# Mutating a minibinder against a UBA domain-containing protein

The target is a UBA domain-containing protein from Bacteria candidate phyla.

Target sequence: MNPNIEFEELKKQLFELGFNEEKINQLLDLALEDAIDIVIADLSENADESVLTQLEELIQTPINTQQEAIDRISQIFVKAYGDMAETKKFEYINQYLRDVIEDAKSIKEQMEKYQAGDPTAVAAVQSNIGDPDAQAIQDFIDDK

Starting binder: SEEELIEALEELLEEVTELRRKVRRKKKKNKEAFKKEKKKLKEIGEEYKEEAEDIVGKGGRKIRVLIIVIQIYIKIIEMRL

Co-folded model of the target and the binder:
Amino acid sequence: MNPNIEFEELKKQLFELGFNEEKINQLLDLALEDAIDIVIADLSENADESVLTQLEELIQTPINTQQEAIDRISQIFVKAYGDMAETKKFEYINQYLRDVIEDAKSIKEQMEKYQAGDPTAVAAVQSNIGDPDAQAIQDFIDDK
Amino acid sequence: SEEELIEALEELLEEVTELRRKVRRKKKKNKEAFKKEKKKLKEIGEEYKEEAEDIVGKGGRKIRVLIIVIQIYIKIIEMRL
Repeated sequence: MNPNIEFEELKKQLFELGFNEEKINQLLDLALEDAIDIVIADLSENADESVLTQLEELIQTPINTQQEAIDRISQIFVKAYGDMAETKKFEYINQYLRDVIEDAKSIKEQMEKYQAGDPTAVAAVQSNIGDPDAQAIQDFIDDK
Repeated sequence: SEEELIEALEELLEEVTELRRKVRRKKKKNKEAFKKEKKKLKEIGEEYKEEAEDIVGKGGRKIRVLIIVIQIYIKIIEMRL
């Protein structure tokens, strides 16, 4: 319900699934990047001219470190959502993490059945071999 | 013309979006190729921005939004590289 409380619970679930802190931080970077697509869609439909001007100014500042990039994305959320920026950011992050957790659970179940020789699981694993999203999650689980 | 610029910007956005997707998958052996493609697309975007300032001046909302979106995606690519 509260996005900040849910965020901490989702991190716990990621730890239980085998993600270490480094991999969780990499997931947070990806989640924030995906959230920008949603913000851009909202800005395309709803931003007034004053907000667009502020974004143009924000974009012109160089980015030299990872922390500066994170700060810039947070500033974009503030321009888009005002007082709701933090809430919206975590709502989008949490949706990404819920999706990752669901996929990770499914992959672990299929790998367990695959190693037990379940023919349906063998077919499912083989059908996912080329899927970029499934491979990315498996790489994170396998400590890559 | 304004319509030609919009079409060029939409095409540029498609190219930037595809590069973002490739970079997101993060193949280390391709990093230098991604930097070259990012630089090329950024330079094209800056050229179109200058053209927009010369032709539109006051800015159609669509051109302005397209330029902002392209520039944000370029920044996201830079963050990942």

All structures and binding effects here are computed estimates that would need confirming by experiment.

1. The first mutant combines Val69Arg and Met79Leu in the binder's second helix, where Val69 rests on target Ile40 and Met79 on target Ala69 and Ile73. On this prediction, the pair would make binding stronger, and both are kept. Arg69 only grazes the target, while Leu79 settles against target Ile63, Asn64, Thr65 and Gln66. Packing along this mostly loop stretch may help, though neither replacement is tested alone.

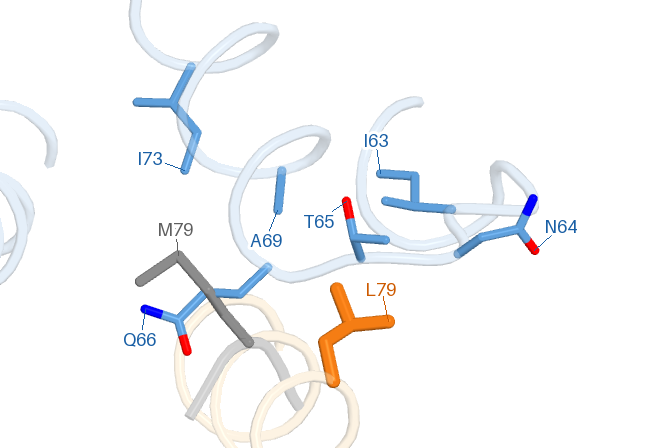
Met79Leu near target Ile63 to Gln66, Ala69 and Ile73, with the old side chain gray, the new one orange and target residues blue. Each close-up shows one of several predicted models, with close polar atoms joined by dashes; the text goes by what most predictions agree on, which may be fewer bonds.

2. Next come Ile68Glu, Arg69Ala and Leu79Met. Ile68 lies on target Leu52, Leu55 and Glu56, Arg69 brushes target Ile40 and Ala41, and Leu79 covers the loop. The predicted outcome is a large loss of affinity, with no reliable placement of the binder. Pressing a carboxylate against leucines is a plausible cause.

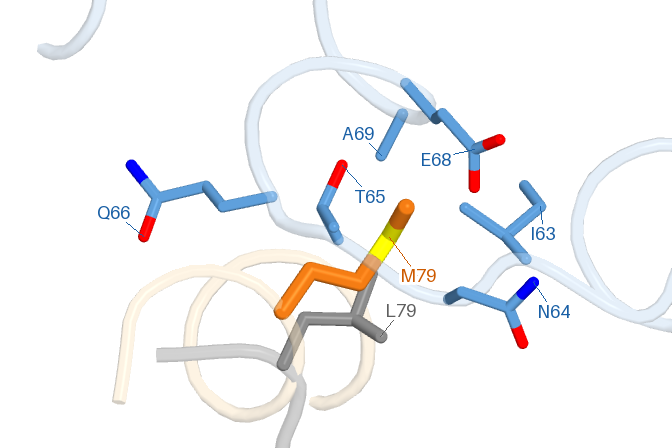
Leu79Met, laid onto the earlier pose, beside target Ile63 to Gln66.

3. Arg25Lys changes a first-helix residue paired with target Asp133, and Arg64Phe a second-helix residue salt-bridged to target Glu49 and Glu56. The model suggests that together they greatly loosen binding, and it finds no convincing complex. Lysine keeps its predecessor's charge, so I suspect the phenylalanine, which cannot pair with the glutamates.

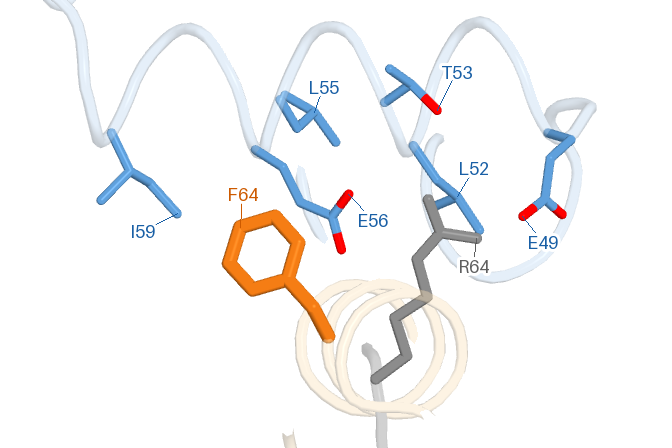
Arg64Phe, laid onto the earlier pose, near target Glu49, Leu52, Thr53 and Glu56.

4. Tyr73Lys replaces a second-helix ring lying against target Asp37 and Ile40. As I read the prediction, it is about neutral for binding, and the tyrosine stays. Lys73 forms a salt bridge to Asp37 but leaves Ile40, while binder Arg20 loses its own bridge to Asp37, so gains and losses may cancel.

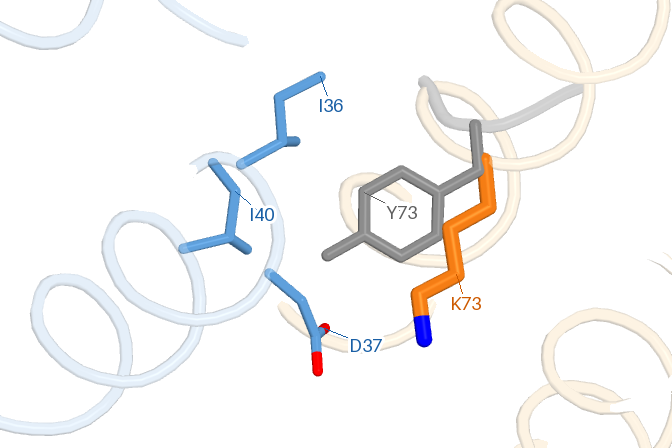
Tyr73Lys with target Ile36, Asp37 and Ile40.

5. This mutant carries Thr17Asn, Arg64Lys and Arg80Gln. Thr17, in the first helix, has no lasting contact; Arg64 bridges target Glu49 and Glu56; and Arg80, near the binder's C-terminus, engages target Glu33 and Gln66. On this prediction, binding would be much weaker. No dependable pose emerges, so contacts cannot tell us which replacement is responsible.

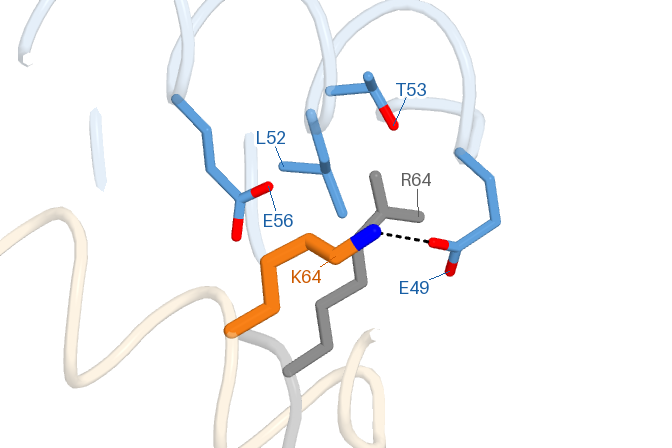
Arg64Lys with target Glu49, Leu52, Thr53 and Glu56.

6. Arg21Tyr alters a first-helix residue that just reaches target Asp133, and Arg80Glu reverses the charge facing target Glu33. The computed result is a large drop in affinity, again without a well-defined complex. Removing positive charges and adding a negative one probably suits this acidic surface poorly.

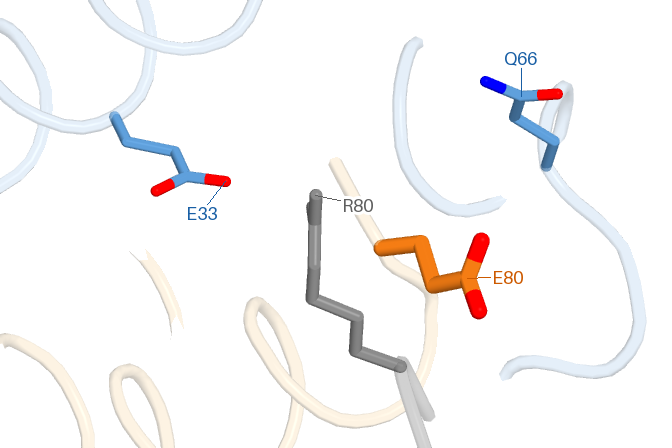
Arg80Glu with target Glu33 and Gln66.

7. Ile76Phe enlarges a second-helix residue that touches only target Gln66. The modeled complex suggests tighter binding than in the best design so far, and the replacement is carried forward. The ring keeps Gln66 and reaches target Ile36, Ile40, Ala69, Ile70 and Ile73. It appears to fill a hydrophobic pocket between helices that isoleucine is too short to occupy.

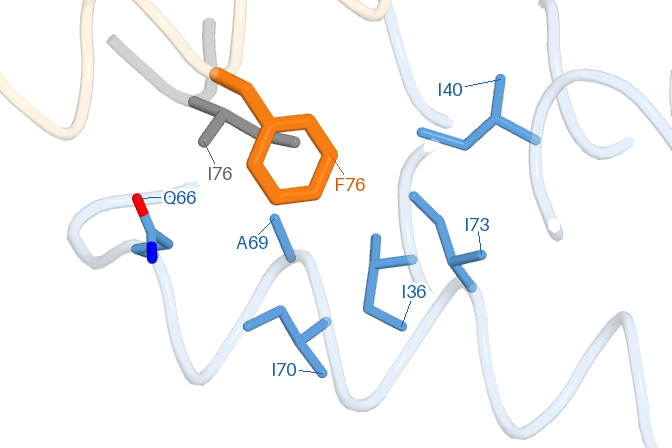
Ile76Phe among target Ile36, Ile40, Gln66, Ala69, Ile70 and Ile73.

8. Val65Arg lengthens a second-helix side chain sitting against target Ser44. I read the model as showing a large gain for binding, and Arg65 is kept. It hydrogen-bonds to the backbone of target Ser44, Glu45 and Ala47 and leans on target Leu52, while binder Lys75 also gains contacts. A target helix ends here, and its exposed carbonyls are likely good partners for a guanidinium group.

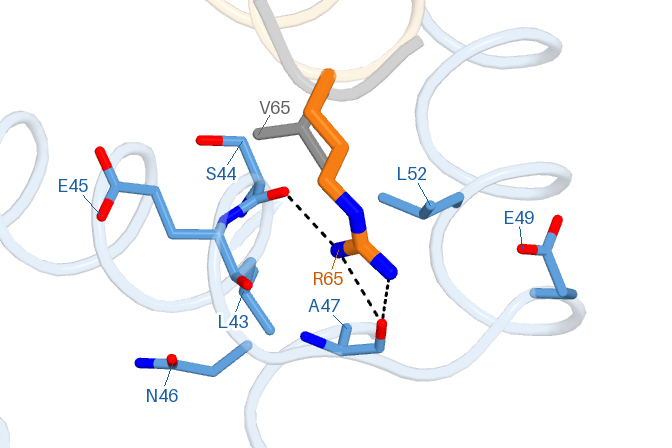
Val65Arg with target Ser44, Glu45, Ala47 and Leu52.

9. Arg24Ser, Arg64Tyr and Arg65Glu come together. Arg24, in the first helix, pairs with target Asp34 and Asp37, Arg64 with target Glu49 and Glu56, and Arg65 with the backbone at the helix end. On this prediction, binding would be far weaker, with no credible docking. Losing so much positive charge is a likely reason, and glutamate cannot donate hydrogen bonds to carbonyls.

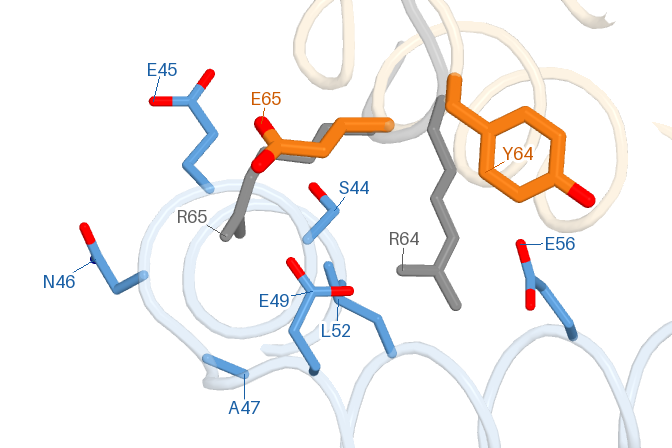
Arg65Glu and Arg64Tyr, laid onto the earlier pose, near target Ser44 to Ala47, Glu49 and Glu56.

10. The next mutant has Arg21Leu, Arg25Val and Arg65Ser. Arg21 has no steady partner, Arg25 bridges to target Asp133, and Arg65 caps the target helix. The predicted outcome is a large loss of affinity. Leu21 stays free, Val25 touches target Ala136, and Ser65 holds only target Ser44. Serine seems too short to complete the cap, though the lost salt bridge may also matter.

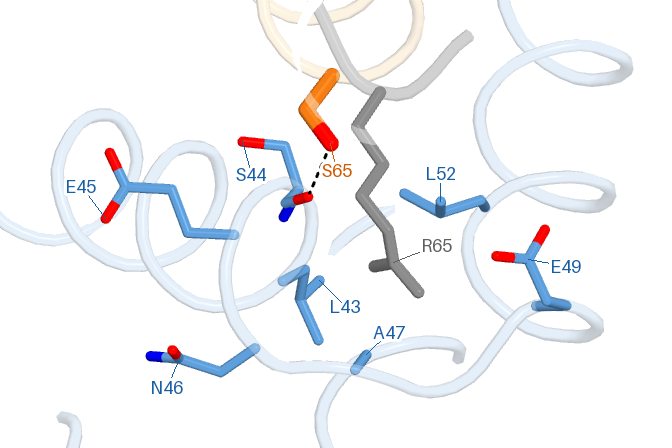
Arg65Ser with target Ser44, Glu45, Ala47 and Leu52.

11. Arg24His and Arg65Glu replace the arginines facing target Asp34 and Asp37 and the helix end. The modeled complex suggests much looser binding, and the binder shifts. His24 touches only target Leu30, and Glu65 lies on target Ala41 and Ser44 without the backbone hydrogen bonds. Either loss could contribute.

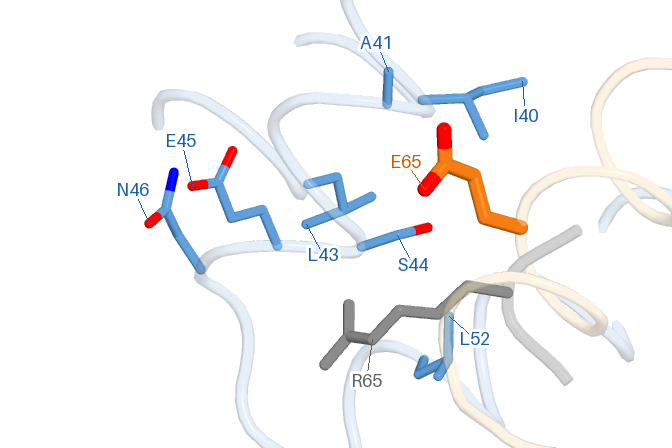
Arg65Glu with target Ala41, Ser44, Glu45 and Leu52.

12. Here the replacements are Arg21Lys, Tyr73Ser and Arg80Ala. Arg21 is unengaged, Tyr73 covers target Asp37 and Ile40 and bonds to the Asp37 backbone, and Arg80 pairs with target Glu33. By my reading of the prediction, this is a heavy loss for binding. Lys21 finds no partner, and Ser73 and Ala80 scarcely reach the target, so the missing ring or salt bridge probably accounts for it.

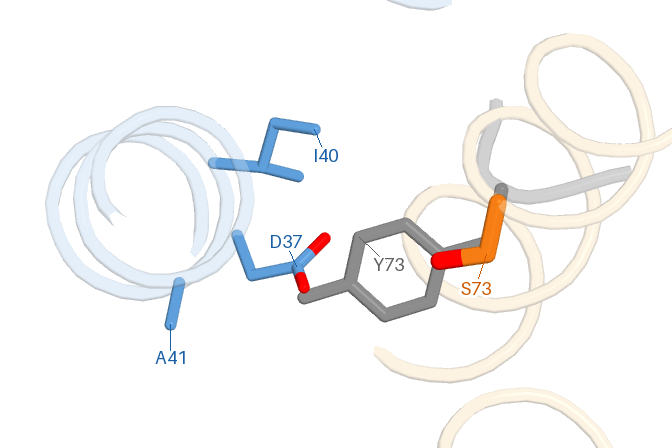
Tyr73Ser with target Asp37, Ile40 and Ala41.

13. Arg64Tyr changes the partner of target Glu49 and Glu56, and Arg80Asn that of target Glu33. On this prediction, the pair would make binding much weaker. Tyr64 keeps target Leu52 and hydrogen-bonds to Glu56, while Asn80 makes a backbone hydrogen bond with target Gln66. These neutral contacts apparently do not make up for the salt bridges.

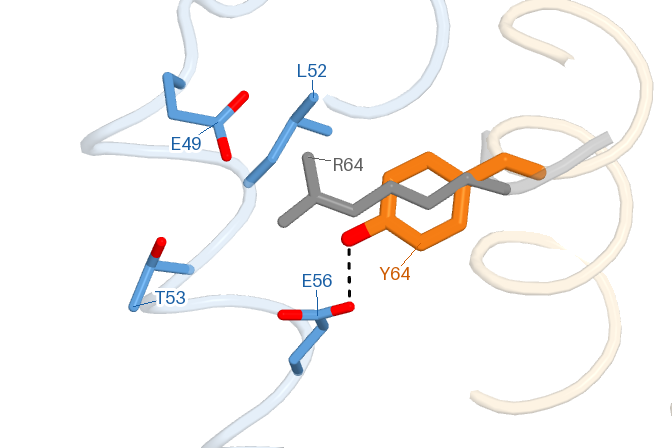
Arg64Tyr with target Glu49, Leu52, Thr53 and Glu56.

14. This mutant combines Lys38Asn, Arg61Glu and Arg80Ala. Lys38, in the first helix, has no stable contact; Arg61, in the second, skims target Glu49; and Arg80 bridges to target Glu33. The predicted outcome is a gain of affinity, and all three are kept. Asn38 and Glu61 hold nothing steadily and Ala80 hardly meets target Gln66, so their contacts do not explain the gain. Arg80 seems dispensable here, which points to Tyr73Ser as the likelier problem in mutant 12.

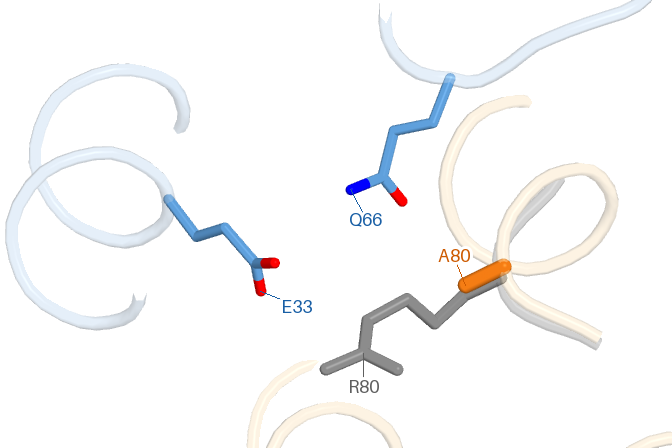
Arg80Ala with target Glu33 and Gln66.

15. Arg24Ile replaces a side chain that lies on target Glu33 and pairs with target Asp34 and Asp37. The modeled complex suggests little change in binding from the best design so far, which keeps its arginine. Ile24 retains only the Glu33 contact. Those salt bridges seem to add little, making position 65 the stronger suspect in mutant 11.

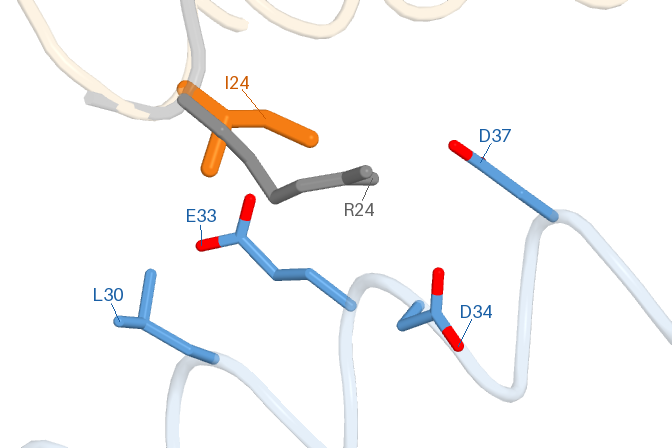
Arg24Ile with target Leu30, Glu33, Asp34 and Asp37.

16. Arg21Ile, Arg64Lys and Ile72Val are made together. Arg21 grazes target Asp133, Arg64 bridges target Glu49 and Glu56, and Ile72, in the second helix, nestles among target Ile40, Leu55, Ile59 and Ile73. The way I see the prediction, this is a non-event for binding, and none is kept. Ile21 is unengaged, Lys64 still pairs with Glu49, and Val72 still meets Ile40 and Ile59. Preserving charge and hydrophobicity may be enough, so Arg64Lys alone need not explain mutant 5.

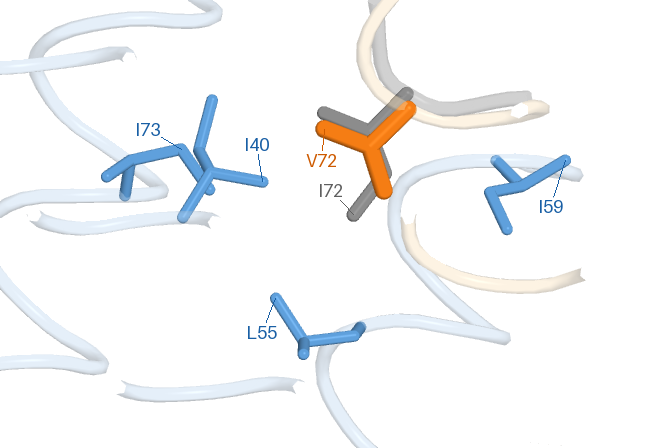
Ile72Val with target Ile40, Leu55, Ile59 and Ile73.

The best design overall is mutant 14, predicted to bind far better than the start. It carries Lys38Asn, Arg61Glu, Val65Arg, Val69Arg, Ile76Phe, Met79Leu and Arg80Ala.

Final binder: SEEELIEALEELLEEVTELRRKVRRKKKKNKEAFKKENKKLKEIGEEYKEEAEDIVGKGGEKIRRLIIRIQIYIKFIELAL

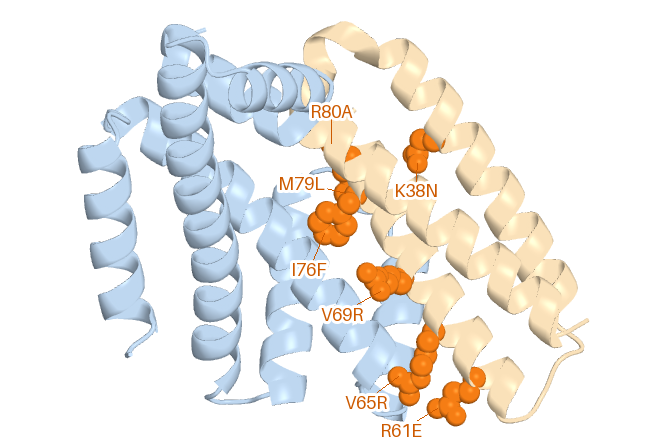
The final complex, with the target pale blue, the binder pale orange and side chains that differ from the start as orange spheres.

The predictions favor a binder whose second helix lays a hydrophobic face on the target: Ile68 and Ile72 against its leucines and isoleucines, Leu79 along its loop, and a large ring at 76 in the pocket by target Ile36 and Ile70. Around that face they favor positive side chains, above all arginine at 65, capping the target helix near Ser44, and a cation at 64 beside target Glu49. Phe76 and Arg65 have the cleanest support, since each was introduced alone. Binder position 73 accepts tyrosine or lysine, both long enough to reach target Asp37.

Binder arginines 20, 24, 25 and 69 also meet target acids, but not every salt bridge is needed, as Arg24Ile and the retained Ala80 suggest. The choices to avoid, all inferred from combined replacements, are glutamate or serine at binder position 65, an aromatic ring at 64, an acid at 68 and a very small side chain at 73.